# Substitutions in a minibinder against a DUF2203 family protein

The target is a DUF2203 family protein from a Nitrososphaerales archaeon.

Target sequence: MSESSVDKNRVQHLEERIKELEAKLAEAESKKETQLLKQKIAQLEATLSKYREELEVAKRKISEMQAPYRDVETKLKEIIGDTGEVTLQYGGYRILILDKHRFPWSQVVELVLDNHFETWLGKENKHLYMCCKPPSE

Starting binder sequence: MSEEDKEFLEITMKLVSDLFGLSPSQLEKIRKRLEYEFKKGDVLVKIKSKKGRKYLYINGELIKAYFFKNQ

Predicted starting complex, target first:
Amino acid sequence: MSESSVDKNRVQHLEERIKELEAKLAEAESKKETQLLKQKIAQLEATLSKYREELEVAKRKISEMQAPYRDVETKLKEIIGDTGEVTLQYGGYRILILDKHRFPWSQVVELVLDNHFETWLGKENKHLYMCCKPPSE
Amino acid sequence: MSEEDKEFLEITMKLVSDLFGLSPSQLEKIRKRLEYEFKKGDVLVKIKSKKGRKYLYINGELIKAYFFKNQ
């Protein structure tokens, strides 16, 4: 067999070696990209954990700010009964007056004032309403 | 004044009479003020308490503060 046949075998061996090296390089590049993505995921998870903690602190603070006023809502509903409807609105309570003749106007206002709430009476769409909220101090 | 406005006026006058220690002449002044405000438009009545005093506002204007005797 001539040199041409021996050279053909050398070329084939080198081509196989090049393909092996190309595969190893592609694997190494993919591994680096995976490492970078894992680092990004870890950073995002840390950020998410921080935001969840901040949200829980904020929820706790809101609950603590509301705690002294929960008694007022319960007492309001007890004395108002079916003569009105108490809803939570804008850091306080809105009271829709359903039966203005039976509604305990003085008792309601005394209750909210005893708890240092501010209160307003107005008319909207031919219906009387009362709002109250805790002091803004 | 509409019938709804008259009802609002009377409810407000009853409430003010019950909550504030006012003379008949003071109550009449408040009634006249409310009648005037109802002729102009919507009426908003605000009551707040601070340091043992009650404050009455009609459309944002403070009507003189009064001290209550316990009722």
């Amino acid at each position: 067999m001539s040199e041409s046949s021996v050279d053909k075998n050398r070329v084939q061996h080198l081509e196989e070696r090049i393909k092996e090296l190309e595969a190893k390089l592609a694997e190494a590049e993919s591994k680096k990209e995976t490492q970078l993505l894992k680092q990004k995921i870890a950073q995002l998870e840390a950020t998410l954990s921080k935001y969840r903690e901040e949200l829980e602190v904020a929820k706790r603070k809101i609950s603590e700010m509301q705690a002294p006023y929960r008694d007022v809502e319960t007492k309001l509903k007890e004395i108002i009964g079916d003569t009105g409807e108490v809803t939570l609105q804008y850091g306080g309570y809105r009271i829709l007056i359903l039966d203005k003749h039976r509604f305990p106007w003085s008792q309601v206002v005394e209750l909210v004032l005893d708890n240092h709430f501010e209160t307003w009476l107005g008319k909207e769409n031919k219906h009387l309403y009362m709002c109250c909220k805790p002091p803004s101090e | 004044m509409s019938e709804e406005d008259k009802e609002f006026l009377e409810i407000t006058m009853k409430l003010v009479s019950d909550l504030f220690g006012l003379s008949p002449s003071q109550l009449e002044k408040i009634r006249k003020r409310l009648e005037y405000e109802f002729k102009k438009g919507d009426v908003l009545v605000k009551i707040k308490s601070k340091k043992g005093r009650k404050y009455l506002y009609i459309n944002g204007e403070l009507i003189k503060a009064y001290f209550f005797k316990n009722q």

All structures and outcomes here come from comparing computed predictions, and none is measured.

## The first helix and first strand

Q: The binder's Asp5 forms a salt bridge with target Lys123, while its Lys46 pairs with target Glu118 and rests on Trp120. What follows from changing aspartate 5 to tyrosine and lysine 46 to tyrosine?

A: Predicted affinity is far lower, and the starting design remains the baseline. No reliable bound arrangement emerges. Uncharged tyrosine cannot preserve either salt bridge, a plausible cause, though the two effects cannot be separated.

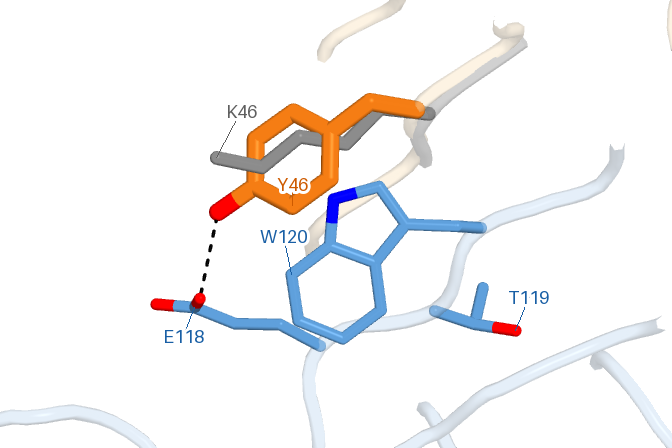
Binder lysine 46 to tyrosine, with the old side chain gray, the new one orange, and target Glu118, Thr119 and Trp120 blue. Dashes in these pictures mark polar contacts in a single prediction; a bond that most other predictions lack is treated as absent in the text.

Q: Binder Glu4 lies against target Lys126, while Lys32, on the binder's second helix, has no lasting target contact. What about glutamate 4 to aspartate with lysine 32 to arginine?

A: The pair is predicted to bind much more weakly and is dropped. Asp4 forms a salt bridge with target Lys100, but binder Leu15 loses target Leu121. A new charge pair may be poor compensation for hydrophobic packing.

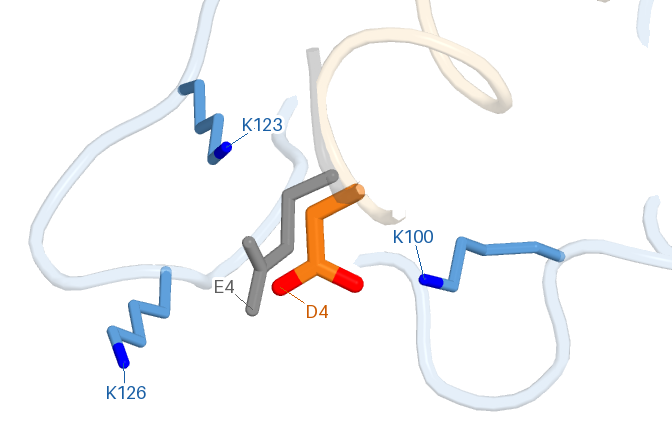
Binder glutamate 4 to aspartate, with target Lys100, Lys123 and Lys126.

Q: Binder Phe8 covers target Leu121, Gly122, Lys123 and Leu128, whereas binder Gln26 and Phe68 lie outside the interface. What if glutamate 4 to aspartate comes with phenylalanine 8 to methionine, glutamine 26 to glutamate and phenylalanine 68 to leucine?

A: Predicted binding is greatly reduced, so the baseline stands. Asp4 touches target Lys123, Met8 retains only target Leu121 and Gly122, and binder Leu15 loses target Ser106 and Leu121. Flexible methionine may cover this patch less well than a broad ring, although any of the substitutions could contribute.

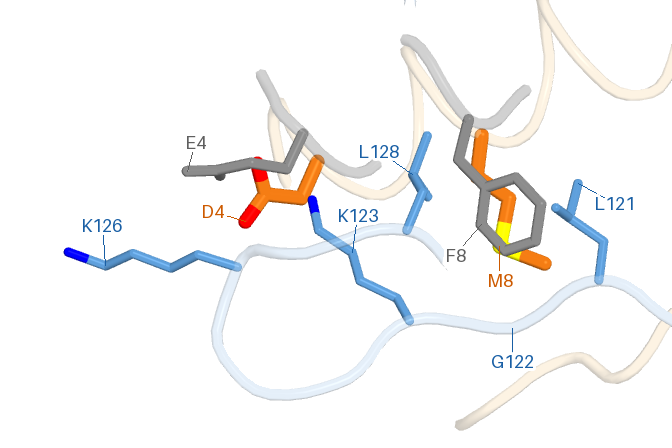
Binder phenylalanine 8 to methionine and glutamate 4 to aspartate, with target Leu121, Gly122, Lys123, Lys126 and Leu128.

Q: Ile11, in the binder's first helix, leans on target Lys100 and Trp105. How does isoleucine 11 to aspartate fare?

A: It is computed to be highly unfavorable and is discarded. The binder can no longer be placed with confidence. Even with a lysine nearby, burying a charge against tryptophan probably costs too much, since aspartate must shed its surrounding water.

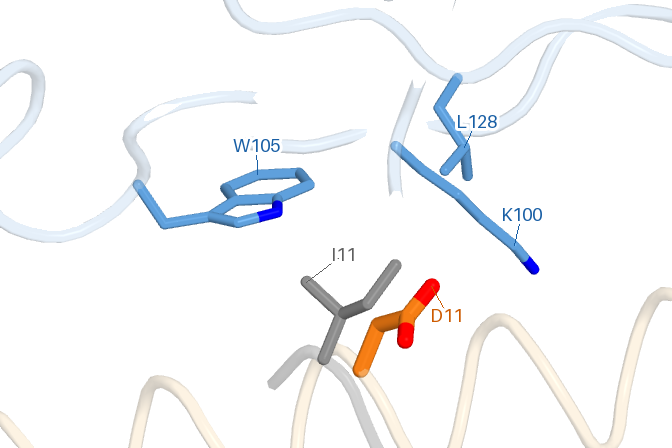
Binder isoleucine 11 to aspartate, with target Lys100, Trp105 and Leu128.

Q: Binder Leu19 touches target Val109 and Glu110. On the binder's first strand, Val45 shares a backbone hydrogen bond with target Leu121, Lys48 meets target Glu118, and Ser49 meets target Leu113. What comes of leucine 19 to phenylalanine, valine 45 to phenylalanine, lysine 48 to histidine and serine 49 to valine?

A: This step is predicted to diminish binding sharply and is not kept. The new residues preserve those contacts, Phe19 adds target Ser106 and Leu113, Phe45 presses on target Leu121, and binder Lys50 pairs with target Glu137. However, binder Leu15 loses target Ser106 and Leu121, and binder Lys54 loses target Leu113. The added bulk may displace existing packing.

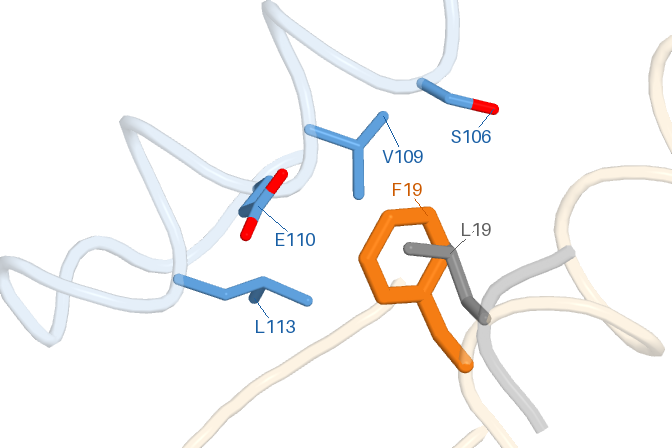
Binder leucine 19 to phenylalanine, with target Ser106, Val109, Glu110 and Leu113.

## The rim and outer surface

Q: Binder Lys32 has no steady partner on the target. What does lysine 32 to arginine do alone?

A: Predicted affinity is lower, so lysine stays. Arg32 also lacks a steady partner, and the contacts do not explain the loss.

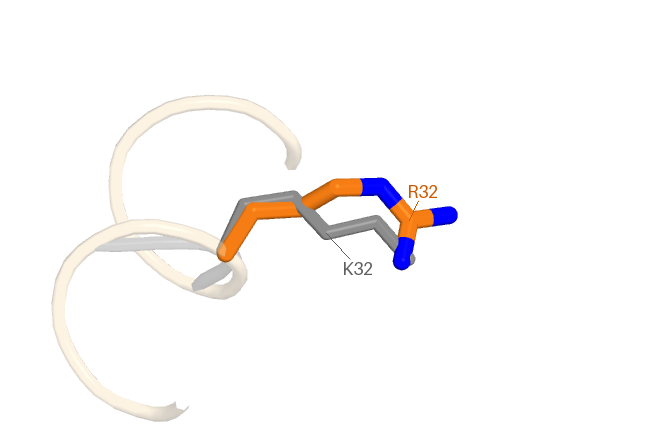
Binder lysine 32 to arginine, with no target residue near enough to draw.

Q: With binder Glu4 against target Lys126 and binder Ser49 against target Leu113, what is the effect of glutamate 4 to aspartate plus serine 49 to leucine?

A: Much weaker binding is predicted, and neither is retained. Asp4 only grazes target Lys123 and Lys126. Leu49 contacts target Leu113 while binder Lys54 no longer does, suggesting that the larger side chain crowds its neighbor.

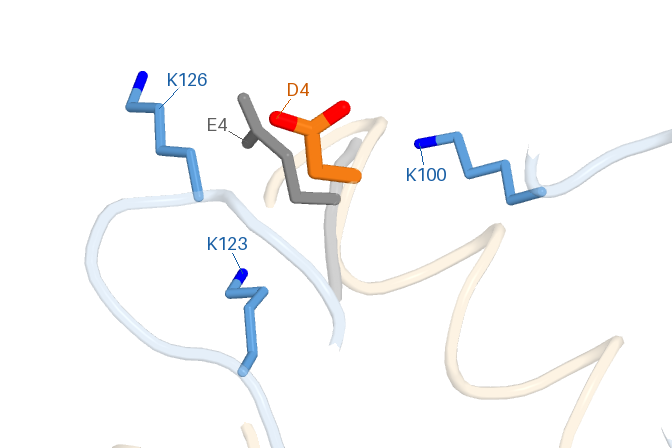
Binder glutamate 4 to aspartate, alongside target Lys100, Lys123 and Lys126.

Q: Lys14 sits in the binder's first helix without consistently touching the target. What happens on changing lysine 14 to glycine?

A: Predicted binding is essentially unchanged, and the baseline keeps lysine. Gly14 makes no steady contact either, so the side chain seems dispensable here.

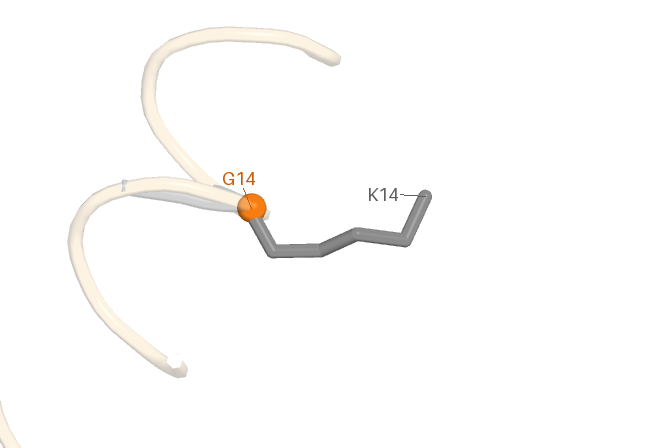
Binder lysine 14 to glycine, with no target residue close enough to show.

## Around the target's helix and beyond

Q: Binder Leu15 nestles among target Trp105, Ser106, Val109 and Leu121, and Lys54, on the binder's second strand, touches target Leu113. How do leucine 15 to asparagine and lysine 54 to tyrosine fare?

A: The combination is computed to be strongly unfavorable and is set aside. The model finds no dependable complex. Polar asparagine probably suits this largely hydrophobic patch poorly, though tyrosine may share the blame.

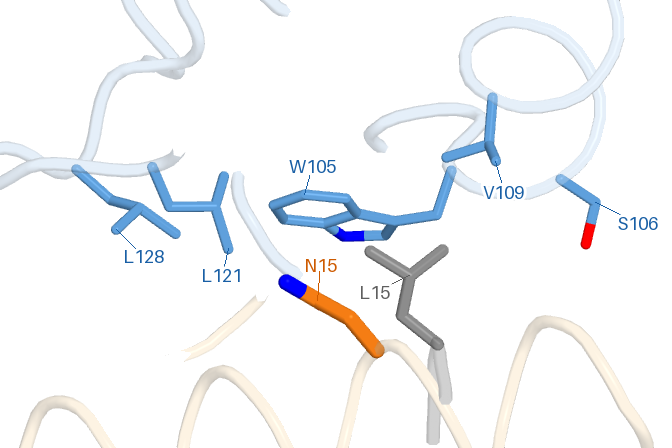
Binder leucine 15 to asparagine, with target Trp105, Ser106, Val109, Leu121 and Leu128.

Q: Starting from those same contacts, how do leucine 15 to isoleucine and lysine 54 to arginine fare?

A: Predicted affinity is higher, and both enter the baseline. Ile15 sits against target Trp105 and Val109, Arg54 forms a salt bridge with target Glu110, and binder Asp18 gains packing against target Ser106. Keeping a hydrophobic side chain while adding a charge pair may explain the gain, but neither substitution is tested alone.

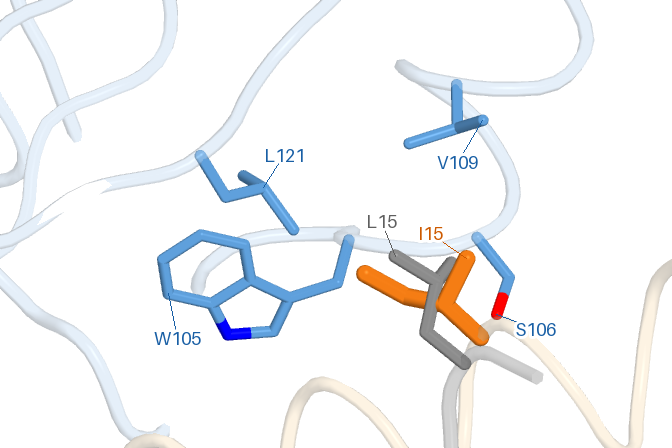
Binder leucine 15 to isoleucine, with target Trp105, Ser106, Val109 and Leu121.

Q: In this baseline, binder Lys14 just brushes target Ser106. What does lysine 14 to glycine do now?

A: Predicted binding is improved, and glycine is carried forward. Gly14 likewise only skims Ser106, so the contacts offer no explanation. A substitution's effect can evidently depend on the surrounding sequence.

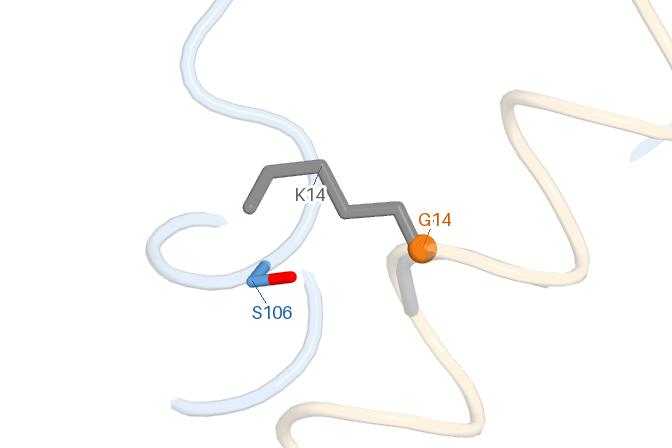
Binder lysine 14 to glycine, with target Ser106.

Q: Ser25, on the binder's second helix, makes no persistent target contact. What about serine 25 to lysine?

A: Predicted affinity stays about the same, and serine remains. Lys25 finds no target partner, so its charge probably stays in solvent.

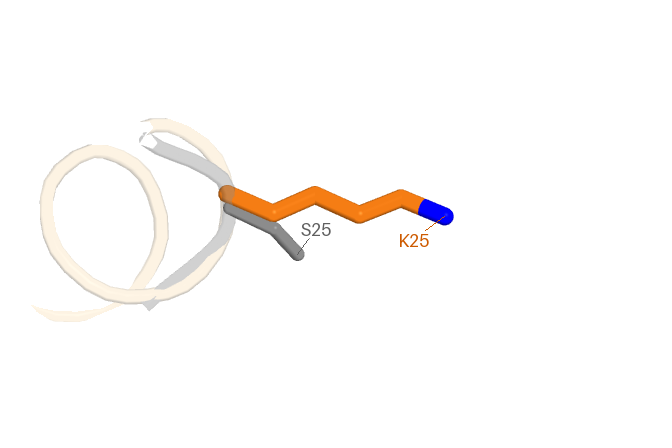
Binder serine 25 to lysine, with no target residue within drawing range.

Q: Binder Ser17 has no regular target contact, while binder Ser49 adjoins target Leu113. What results from serine 17 to lysine with serine 49 to leucine?

A: The variant is predicted to bind far more weakly, leaving the baseline intact. Its placement is too uncertain to assign contacts. Crowding at position 49 would fit the earlier valine and leucine variants, though each carries other substitutions.

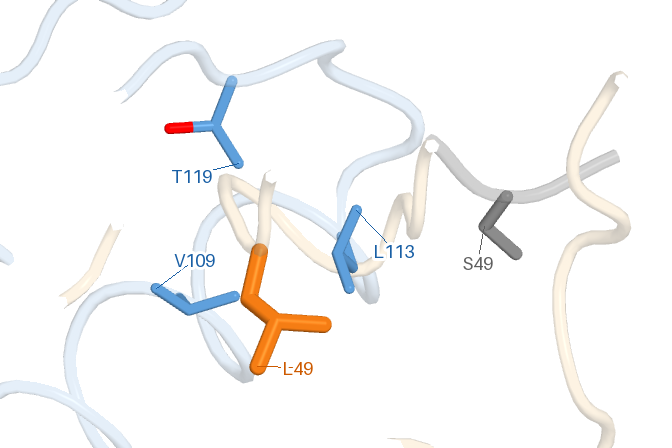
Binder serine 49 to leucine, overlaid on the earlier design's pose, with target Val109, Leu113 and Thr119.

Q: Binder Ile15 contacts target Trp105 and Val109, and binder Asp18 hydrogen-bonds to target Ser106. What follows from isoleucine 15 to leucine and aspartate 18 to glutamate?

A: Predicted binding is reduced, and neither is adopted. Leu15 adds contact with Ser106. Glu18 keeps the hydrogen bond but approaches target Glu110, whose salt bridge with binder Arg54 disappears. Repulsion between the two glutamates is a plausible contributor.

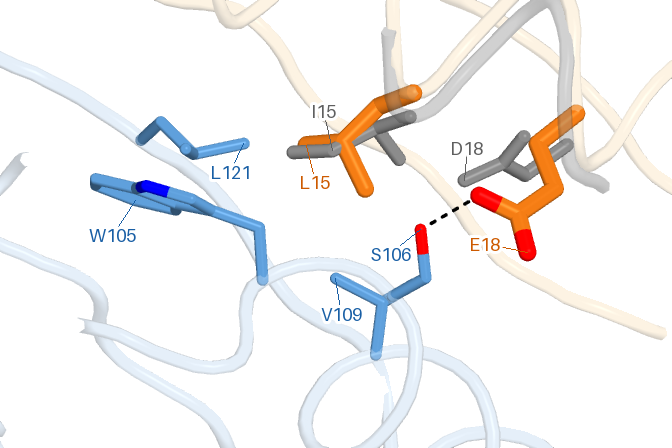
Binder isoleucine 15 to leucine and aspartate 18 to glutamate, with target Trp105, Ser106, Val109 and Leu121.

## The paired strands and their surroundings

Q: Binder Ile47 touches target Leu113 and shares a backbone hydrogen bond with target Thr119. Binder Glu4 now scarcely reaches target Lys123 and Lys126, and binder Leu9 and Thr12 lack steady target contacts. What about glutamate 4 to aspartate, leucine 9 to methionine, threonine 12 to isoleucine and isoleucine 47 to methionine?

A: Together they are predicted to boost binding, and all join the baseline. Met47 keeps the same partners, Asp4 grazes target Lys100 and Lys123, and Met9 and Ile12 stay off the interface. The contacts leave the gain unexplained, and no single substitution can take credit.

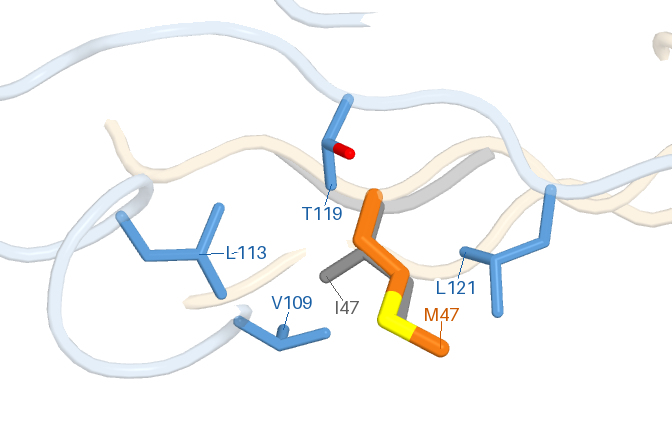
Binder isoleucine 47 to methionine, with target Val109, Leu113, Thr119 and Leu121.

Q: Binder Phe8 lies over target Leu121, Gly122 and Leu128, and binder Val45 bonds to Leu121 backbone to backbone. What do phenylalanine 8 to tyrosine and valine 45 to tyrosine bring?

A: Predicted affinity is much lower, so both are dropped. Tyr8 hydrogen-bonds to the backbone of Leu121 and touches it and Leu128, but leaves Gly122. Tyr45 rests on Leu121 without the backbone bond, and binder Asp5 loses its salt bridge with target Lys123. The larger side chains may disturb the strand pairing.

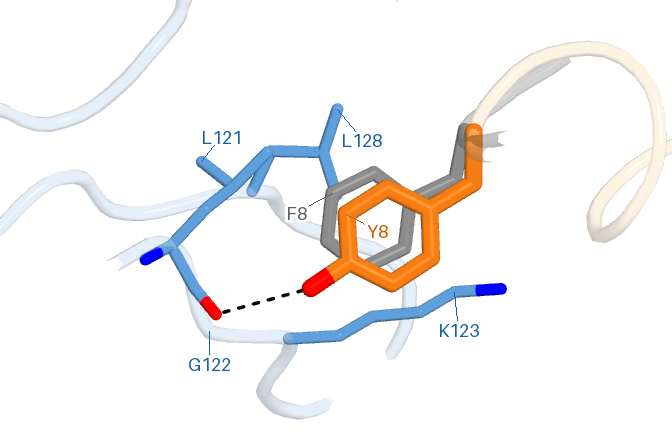
Binder phenylalanine 8 to tyrosine, with target Leu121, Gly122, Lys123 and Leu128.

Q: Binder Lys50 makes glancing contact with target Glu137, and Lys69, in a binder loop, has no steady target partner. What is the effect of lysine 50 to glutamate and lysine 69 to glutamate?

A: This step leaves predicted binding roughly unchanged, and the baseline holds. Neither glutamate engages the target, suggesting that these peripheral charges matter little.

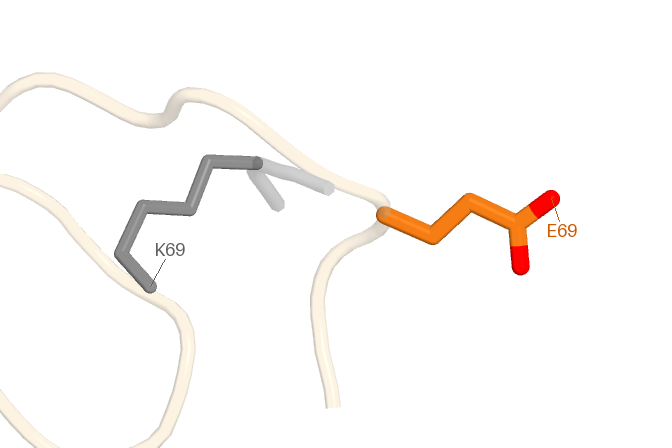
Binder lysine 69 to glutamate, with the old binder overlaid on the new pose and no target residue near enough to draw.

## The whole interface

The best design is predicted to bind far more tightly than the start. It carries glutamate 4 to aspartate, leucine 9 to methionine, threonine 12 to isoleucine, lysine 14 to glycine, leucine 15 to isoleucine, isoleucine 47 to methionine and lysine 54 to arginine.

Final binder sequence: MSEDDKEFMEIIMGIVSDLFGLSPSQLEKIRKRLEYEFKKGDVLVKMKSKKGRRYLYINGELIKAYFFKNQ

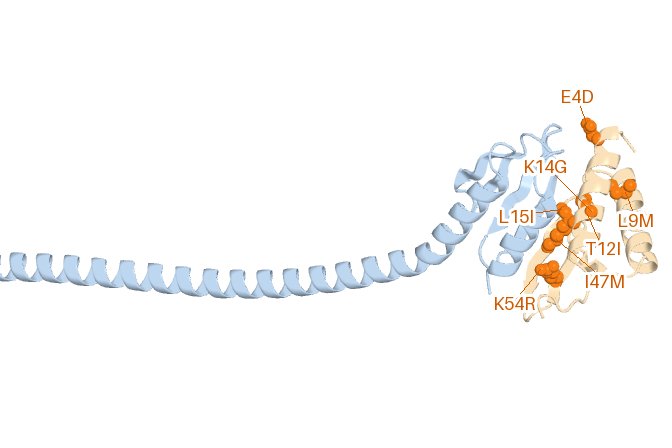
The final complex, with the target pale blue, the binder pale orange and side chains that differ from the start as orange spheres.

The predictions favor a hydrophobic face on the binder's first helix: Phe8 over target Leu121 and Leu128, and Ile11, Ile15 and Leu19 along target Trp105 and Val109. Beside it, binder Val45 and Met47 pair through their backbones with target Leu121 and Thr119, while binder Leu44 covers target Trp120, and Met47 and the small Ser49 meet target Leu113.

Around this core, the favored design uses complementary charges. Binder Asp5, Glu7 and Lys46 pair with target Lys123, Lys100 and Glu118, respectively. Binder Arg54 reaches the acidic side of the target's helix, initially at Glu110 and finally at Asp114, and the short binder Asp18 hydrogen-bonds to target Ser106.

The predictions argue most directly against aspartate at binder position 11. Less certainly, because the substitutions come in groups, they disfavor a polar residue at 15, replacing Phe8, added bulk at 45 or 49, a longer acid at 18, and giving up the salt bridges at 5 and 46.